Engineer: The target is a DUF1488 domain-containing protein from Methylobacterium, possibly just one domain of it, and the binder is a nanobody.

Target sequence: MPLERYTHGSPHYDAGTEGAIRFPMTDGQRVIACEITAEVLRDTFGEDGSDPLDEFLRHRAAIEAAASRAFDVGSFPNDLMELTTADFRGARPS

Starting nanobody: EVQLVESGGGVVQPGGSLRLSCVASRIDYIVEISAWYRQTPGNQRDWLATIALDGYTMYADSVKGRFTVSRDNAKNTVYLQMNSLRPEDTALYYCRDILGQYWGQGTLVTVSS

Structure prediction before any mutation:
């Protein structure tokens, strides 16, 4: 099953890492906790010091697509995925 | 510091039942406890069940029909009812939050005759 948005949960700021966004996704069985840092958001999409949650929401579909592609080819122990700029290779910012 | 706390583990015979509970250590900080995992020595943690705040549930094939996850939102507590226990269910059982930020210390379940 492809990784898709987990509609029974919501994105939130990470409790520890300032500006990082955590968001739940699912393969239809389990939930994968995904994370994107403010640095990765900025390096992939950002113009300047935009609010990271707002930036995440503007690009949510692209970020989730990148997570889905990474899930197809990777291994994620503890059901945790930390996105990097490399995960957006070949993607187009929306 | 927030910590998840599992309880209810113990020793049971095959075919027996146990009910595990999970709470957050700080009542003034709401953590969405969402999932149960288990781990045997030398192996990764295996996902067992997930429950959302709205009551939506998902189960691993290995436990469907035997385990039931539930929650009491007023107590911010998540439960795992384990029935028809087998020796292969022997493991350290963990709960986890929806955002993957916290793990509990684990509660040991031993199924042996």
């Amino acid at each position: 099953m492809p990784l898709e948005r987990y509609t029974h949960g919501s994105p939130h700021y990470d409790a520890g890492t300032e500006g990082a966004i955590r968001f739940p996704m699912t393969d239809g069985q389990r939930v994968i906790a995904c994370e994107i840092t403010a640095e990765v958001l900025r390096d992939t999409f950002g113009e300047d010091g935009s609010d990271p949650l707002d930036e995440f929401l503007r690009h949510r579909a692209a970020i989730e697509a990148a997570a889905s592609r990474a899930f197809d080819v990777g291994s994620f122990p503890n059901d945790l995925m930390e996105l990097t700029t490399a995960d957006f290779r070949g993607a187009r910012p929306s | 510091e927030v910590q998840l706390v599992e309880s209810g583990g113990g020793v049971v015979q095959p075919g027996g039942s146990l009910r595990l509970s999970c709470v957050a250590s700080r009542i003034d900080y709401i953590v969405e406890i969402s999932a149960w995992y288990r781990q045997t020595p030398g192996n990764q943690r295996d996902w067992l069940a997930t429950i959302a705040l709205d009551g939506y549930t998902m189960y691993a094939d290995s436990v469907k029909g035997r385990f039931t996850v539930s929650r009491d939102n007023a107590k911010n507590t998540v439960y795992l009812q384990m029935n028809s226990l087998r020796p292969e269910d022997t493991a350290l059982y963990y709960c986890r939050d929806i955002l993957g930020q916290y793990w509990g210390q684990g509660t040991l379940v031993t199924v042996s005759s």

Where do they meet?

Analyst: On target strands around Arg22 and Pro24, and loops carrying Tyr6, His8, Arg30, Asn78 and Asp79. Numbering is sequential along each chain, not an antibody scheme. All structures and outcomes here come from computation, not experiment.

Engineer: The first step is I98W in CDR3, where Ile98 rests against target Tyr6 and Pro24. Good idea or bad idea for binding?

Analyst: Bad idea; predicted binding drops. Tryptophan keeps target Pro24 and reaches Phe23 and Ala33 but leaves Tyr6, and binder Gln101 loses its packing against target Arg22. The bulky ring may displace the loop.

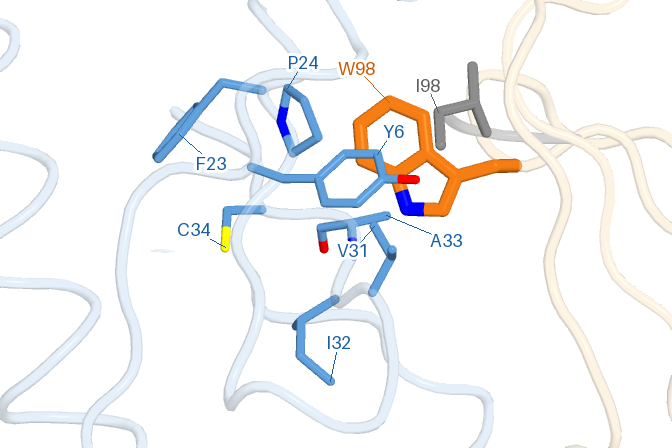
I98W near target Tyr6, Phe23, Pro24 and Ala33, with the old side chain gray, the new one orange and target residues blue. Dashes in these pictures mark polar contacts in a single prediction; a bond that most other predictions lack is treated as absent in the text.

Engineer: In CDR2, Tyr56 lies against target Tyr6 and His8. What does Y56R do to affinity?

Analyst: Lowers it sharply, by prediction. No reliable bound arrangement emerges, so there are no contacts to read. A long, positive side chain may suit this aromatic patch poorly.

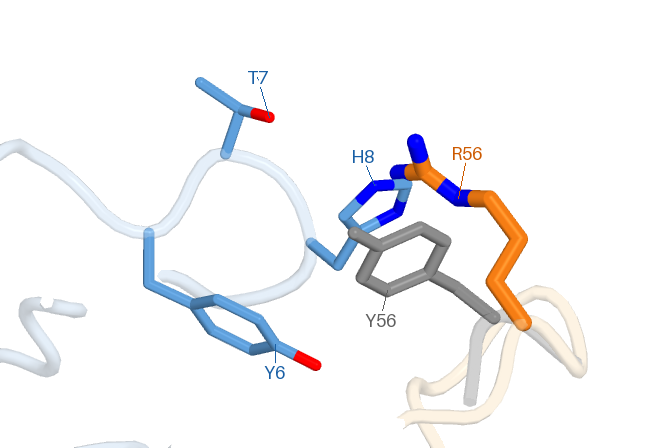
Y56R overlaid on the earlier pose, beside target Tyr6 and His8.

Engineer: Binder Asp54 touches and hydrogen-bonds to target His8. Does D54N damage the interface?

Analyst: Yes, predicted binding suffers badly, and the nanobody's placement becomes uncertain. Asparagine is similar in size but neutral, which suggests the negative charge matters beside that histidine.

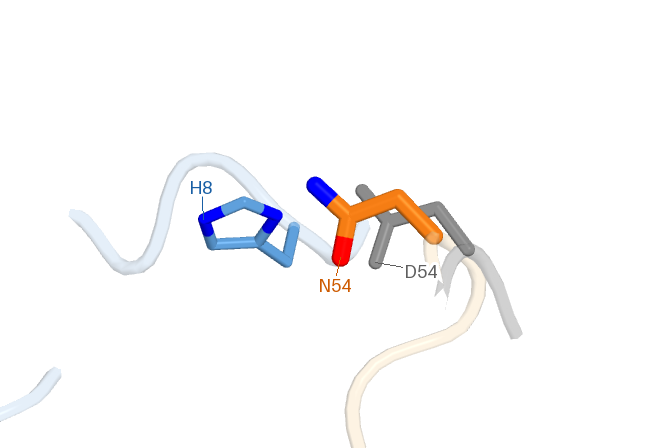
D54N overlaid on the earlier pose, beside target His8.

Engineer: Binder Ala52 also touches target His8. Is A52P a good idea or a bad one?

Analyst: Neither, really. Predicted binding holds steady. Proline adds target Tyr6, but binder Tyr56 loses that contact and binder Met58 loses target Arg30, perhaps cancelling the gain. The starting design stays.

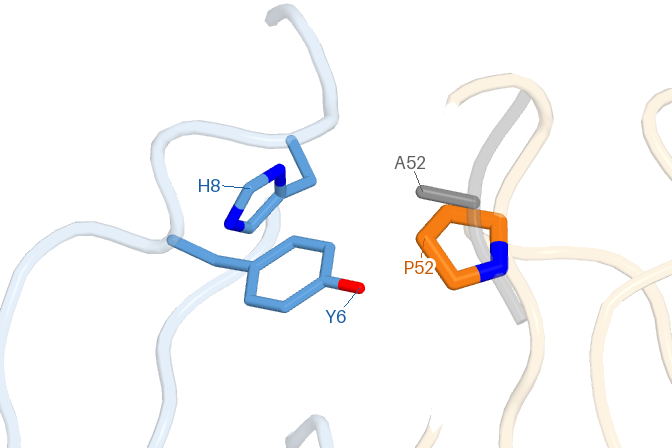
A52P with target Tyr6 and His8.

Engineer: In CDR3, Gly100 makes a backbone hydrogen bond to target Arg22. What does G100L do to affinity?

Analyst: Raises it in the prediction, making this the best design so far. Leucine keeps the bond and touches target His12. Binder Ile33 gains target Gly9, while binder Leu99 and Gln101 stop packing against target Arg22. Replacing flexible glycine may steady the loop, so the benefit need not come from leucine's own contact.

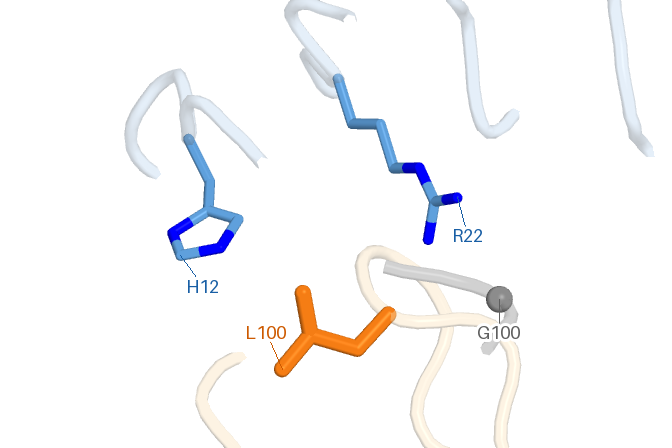
G100L near target His12 and Arg22, with the old binder overlaid on the new pose.

Engineer: With that carried forward, binder Leu99 sits against target Phe23 and Pro24. Does L99I hurt?

Analyst: No, binding is expected to hold. Isoleucine keeps both contacts and adds target His12. Either hydrophobic shape seems to fit, and leucine stays.

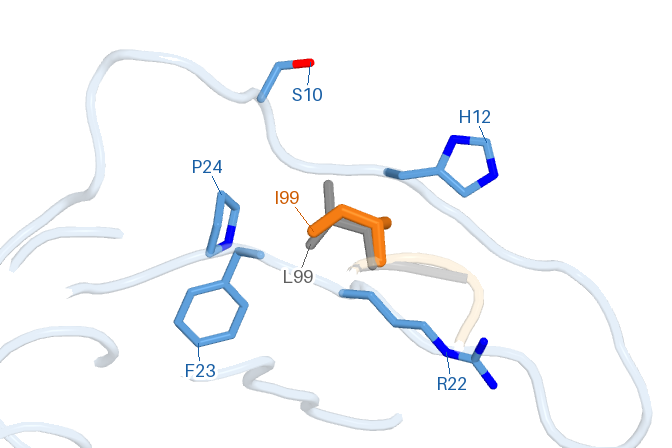
L99I with target His12, Phe23 and Pro24.

Engineer: Binder Tyr56 touches target Tyr6 and His8, and binder Leu100 meets target His12 and Arg22. Is Y56S+L100T good or bad?

Analyst: Neither; modelled binding is about level, so the pair is not kept. Serine retains only target His8, and threonine only the backbone bond. Binder Glu32 gains target Ser10 and binder Leu99 regains target Arg22, which may compensate.

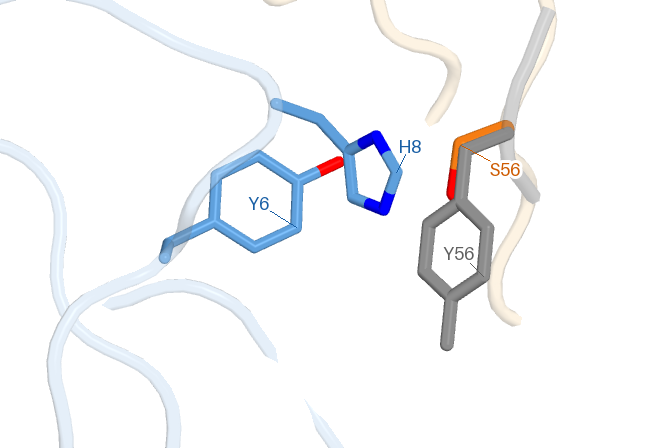
Y56S with target Tyr6 and His8.

Engineer: What does A52E+L100A do? Binder Ala52 now touches target Tyr6 and His8, and binder Leu100 still meets target His12 and Arg22.

Analyst: It lowers predicted affinity greatly, leaving no dependable complex. Glutamate may crowd a tight spot near the binder's negative Asp54, but neither substitution can be blamed alone.

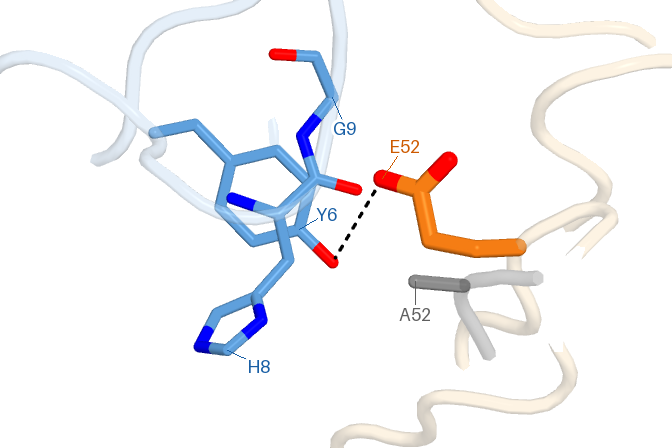
A52E with target Tyr6, His8 and Gly9.

Engineer: Does L100P damage the interface, given that leucine's contact with target His12 and backbone bond to Arg22?

Analyst: No, computed binding holds, though leucine stays. Proline, which has no backbone NH, loses both interactions and only grazes target Arg22, while binder Leu99 picks up target Arg22 and Ala33. That fits the idea that restraining the loop is what matters here.

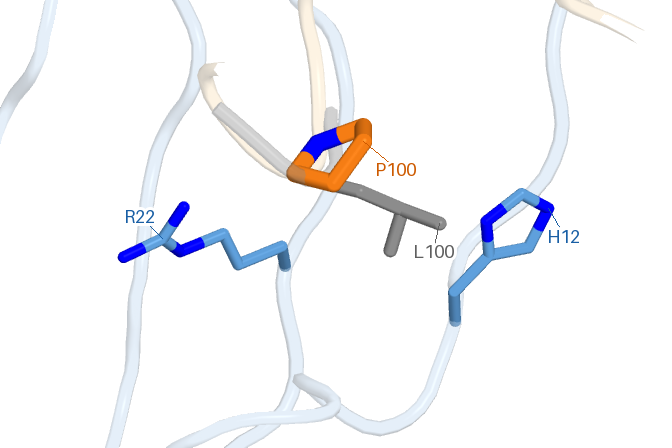
L100P with target His12 and Arg22.

Engineer: In CDR1, Ile33 nestles among target Tyr6, Gly9 and Pro24. I33F: good idea or bad?

Analyst: Bad; predicted binding drops steeply, and the nanobody has no clear docking position. The space probably cannot take a rigid aromatic ring.

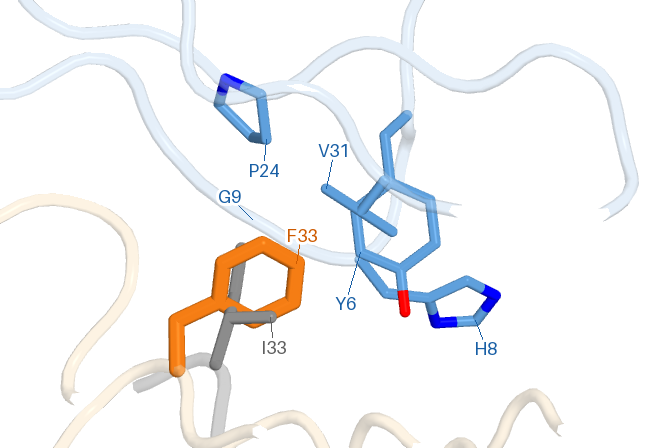
I33F with target Tyr6, Gly9 and Pro24.

Engineer: Binder Met58 lies along target Gly28, Gln29 and Arg30. What does M58L do to affinity?

Analyst: Nothing meaningful in the prediction, so methionine stays. Leucine touches only target Arg30, suggesting the other contacts contribute little.

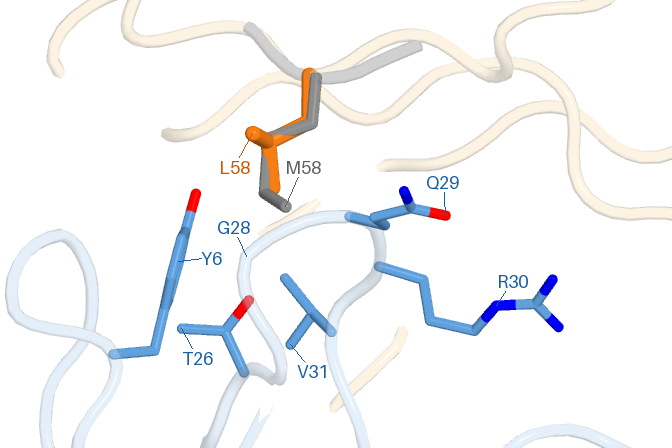
M58L with target Gly28, Gln29 and Arg30.

Engineer: Binder Tyr56 still leans on target Tyr6 and His8. Does Y56N harm the interface?

Analyst: No, it is predicted to benefit binding, and becomes the best design so far. Asparagine touches both residues and hydrogen-bonds to each, while binder Met58 gains target Tyr6. A short amide seems well placed to meet the polar groups on those rings.

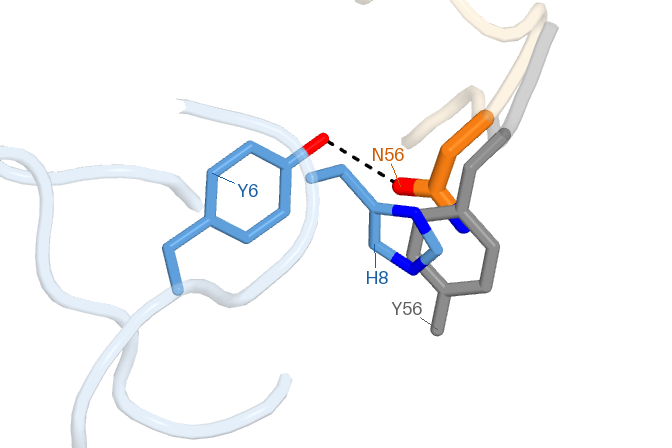
Y56N with target Tyr6 and His8.

Engineer: Binder Leu99 now contacts target His12, Arg22, Phe23 and Pro24, and binder Gln101 touches target Leu80. Is L99I+Q101G a good idea or a bad one?

Analyst: Good idea; predicted affinity rises, and both are kept. Isoleucine trades target Phe23 for Ala33 and retains a backbone bond to Arg22, which glycine only brushes. Binder Ile98 loses its packing against target Ala33. Glycine may let the loop settle, since L99I alone changes little, but that comparison lacks Y56N, so the credit stays with the pair.

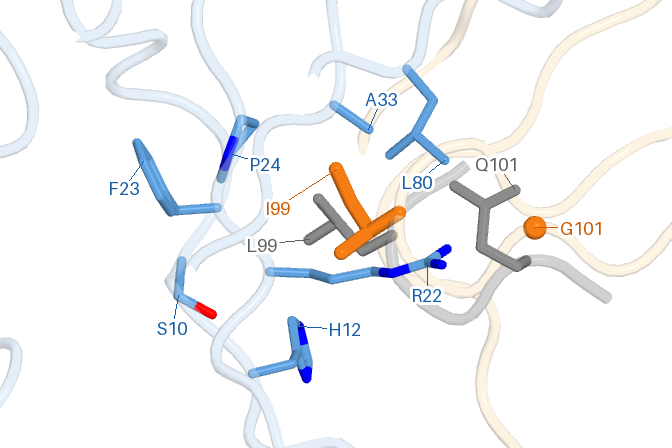
L99I+Q101G with target His12, Arg22, Pro24, Ala33 and Leu80.

Engineer: Binder Arg96 rests on target Asn78 and hydrogen-bonds to its backbone. What does R96S do to affinity?

Analyst: Lowers it, as modelled. Serine makes no lasting target contact, although binder Ile98 gains target Val31. It is probably too short to reach the loop that arginine holds.

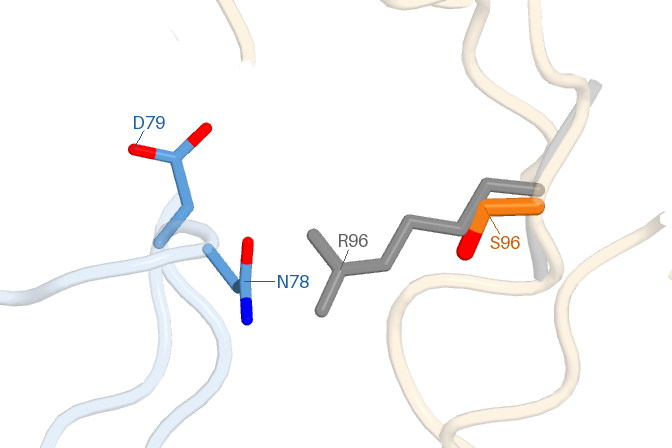
R96S with target Asn78 and Asp79.

Engineer: Binder Glu32 now touches target Gly9 and Ser10 and hydrogen-bonds to Ser10 and His12. Binder Met58 contacts target Tyr6 and Arg30. Does E32T+M58Q do damage?

Analyst: Yes, binding is predicted to suffer. Threonine has no stable hold on the target, glutamine keeps only Arg30, and binder Ile33 and Ile99 shed some packing. Losing glutamate's hydrogen bonds is a plausible cause, but the two effects are not separated.

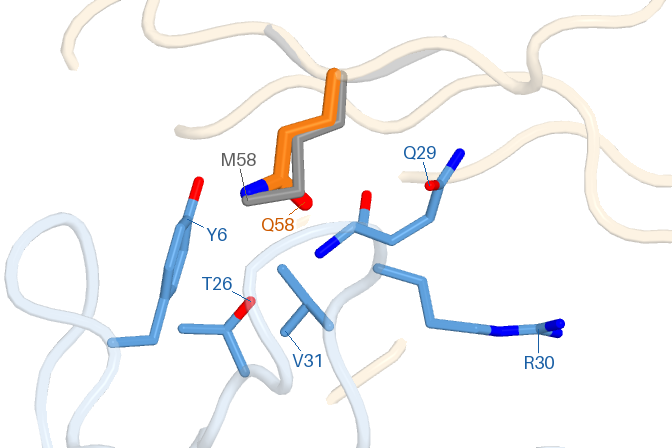
M58Q with target Tyr6, Gln29 and Arg30.

Engineer: In CDR2, Thr50 hardly reaches target Val31. T50L: good or bad?

Analyst: Neither, really; predicted binding stays level, and threonine remains. Leucine does settle against target Val31, but binder Ile33 loses target Gly9, possibly an even trade.

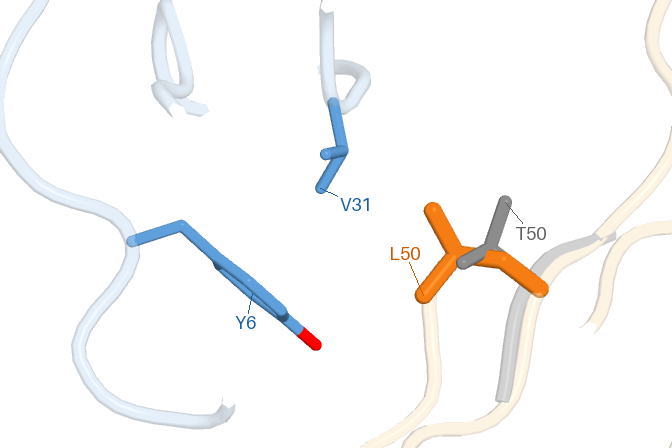
T50L with target Tyr6 and Val31.

Engineer: Binder Ile33 contacts target Tyr6, Gly9 and Pro24, while binder Ile98 just skims target Val31 and Ala33. What does I33R+I98Y do to affinity?

Analyst: Lowers it severely in the prediction, with no trustworthy complex to inspect. Larger residues fare poorly at each position separately, so crowding at either could be responsible, as could the added charge.

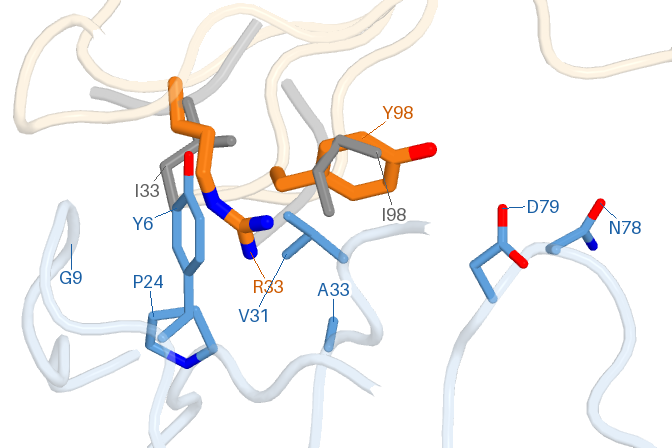
I33R+I98Y overlaid on the earlier pose, near target Tyr6, Gly9, Pro24, Val31 and Ala33.

Engineer: Which design is best overall?

Analyst: The one carrying Y56N+L99I+G100L+Q101G. Its predicted binding is far better than the starting nanobody's, and its interface is modelled with confidence.

Final sequence: EVQLVESGGGVVQPGGSLRLSCVASRIDYIVEISAWYRQTPGNQRDWLATIALDGNTMYADSVKGRFTVSRDNAKNTVYLQMNSLRPEDTALYYCRDIILGYWGQGTLVTVSS

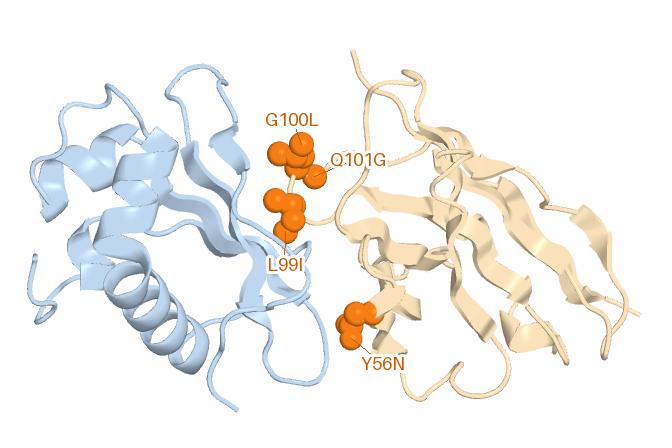
The whole final complex, with the target pale blue, the binder pale orange and side chains that differ from the start as orange spheres.

Engineer: So what does this target want from a binder?

Analyst: Around target Tyr6 and His8, the predictions favor compact CDR2 residues: a negative Asp54, a hydrogen-bonding Asn56 and something small at 52. In CDR1, they favor aliphatic Ile33 against target Tyr6, Gly9 and Pro24, with Glu32 bonding to target Ser10 and His12.

In CDR3, they favor the long Arg96 reaching target Asn78, a branched hydrophobic residue at 99 against the target strands, and something less flexible than glycine at 100. Gly101 is favored together with Ile99. At the edges, binder Tyr37 bonds to target Asp79, while binder Trp47 and Met58 cover target Arg30.

Leucine is tolerated at binder positions 50 and 58 without predicted gain, and an added contact does not always help. The changes to avoid are bulkier residues at 33 or 98, arginine at 56, removing the charge at 54 and shortening 96, along with the pairs A52E+L100A and E32T+M58Q.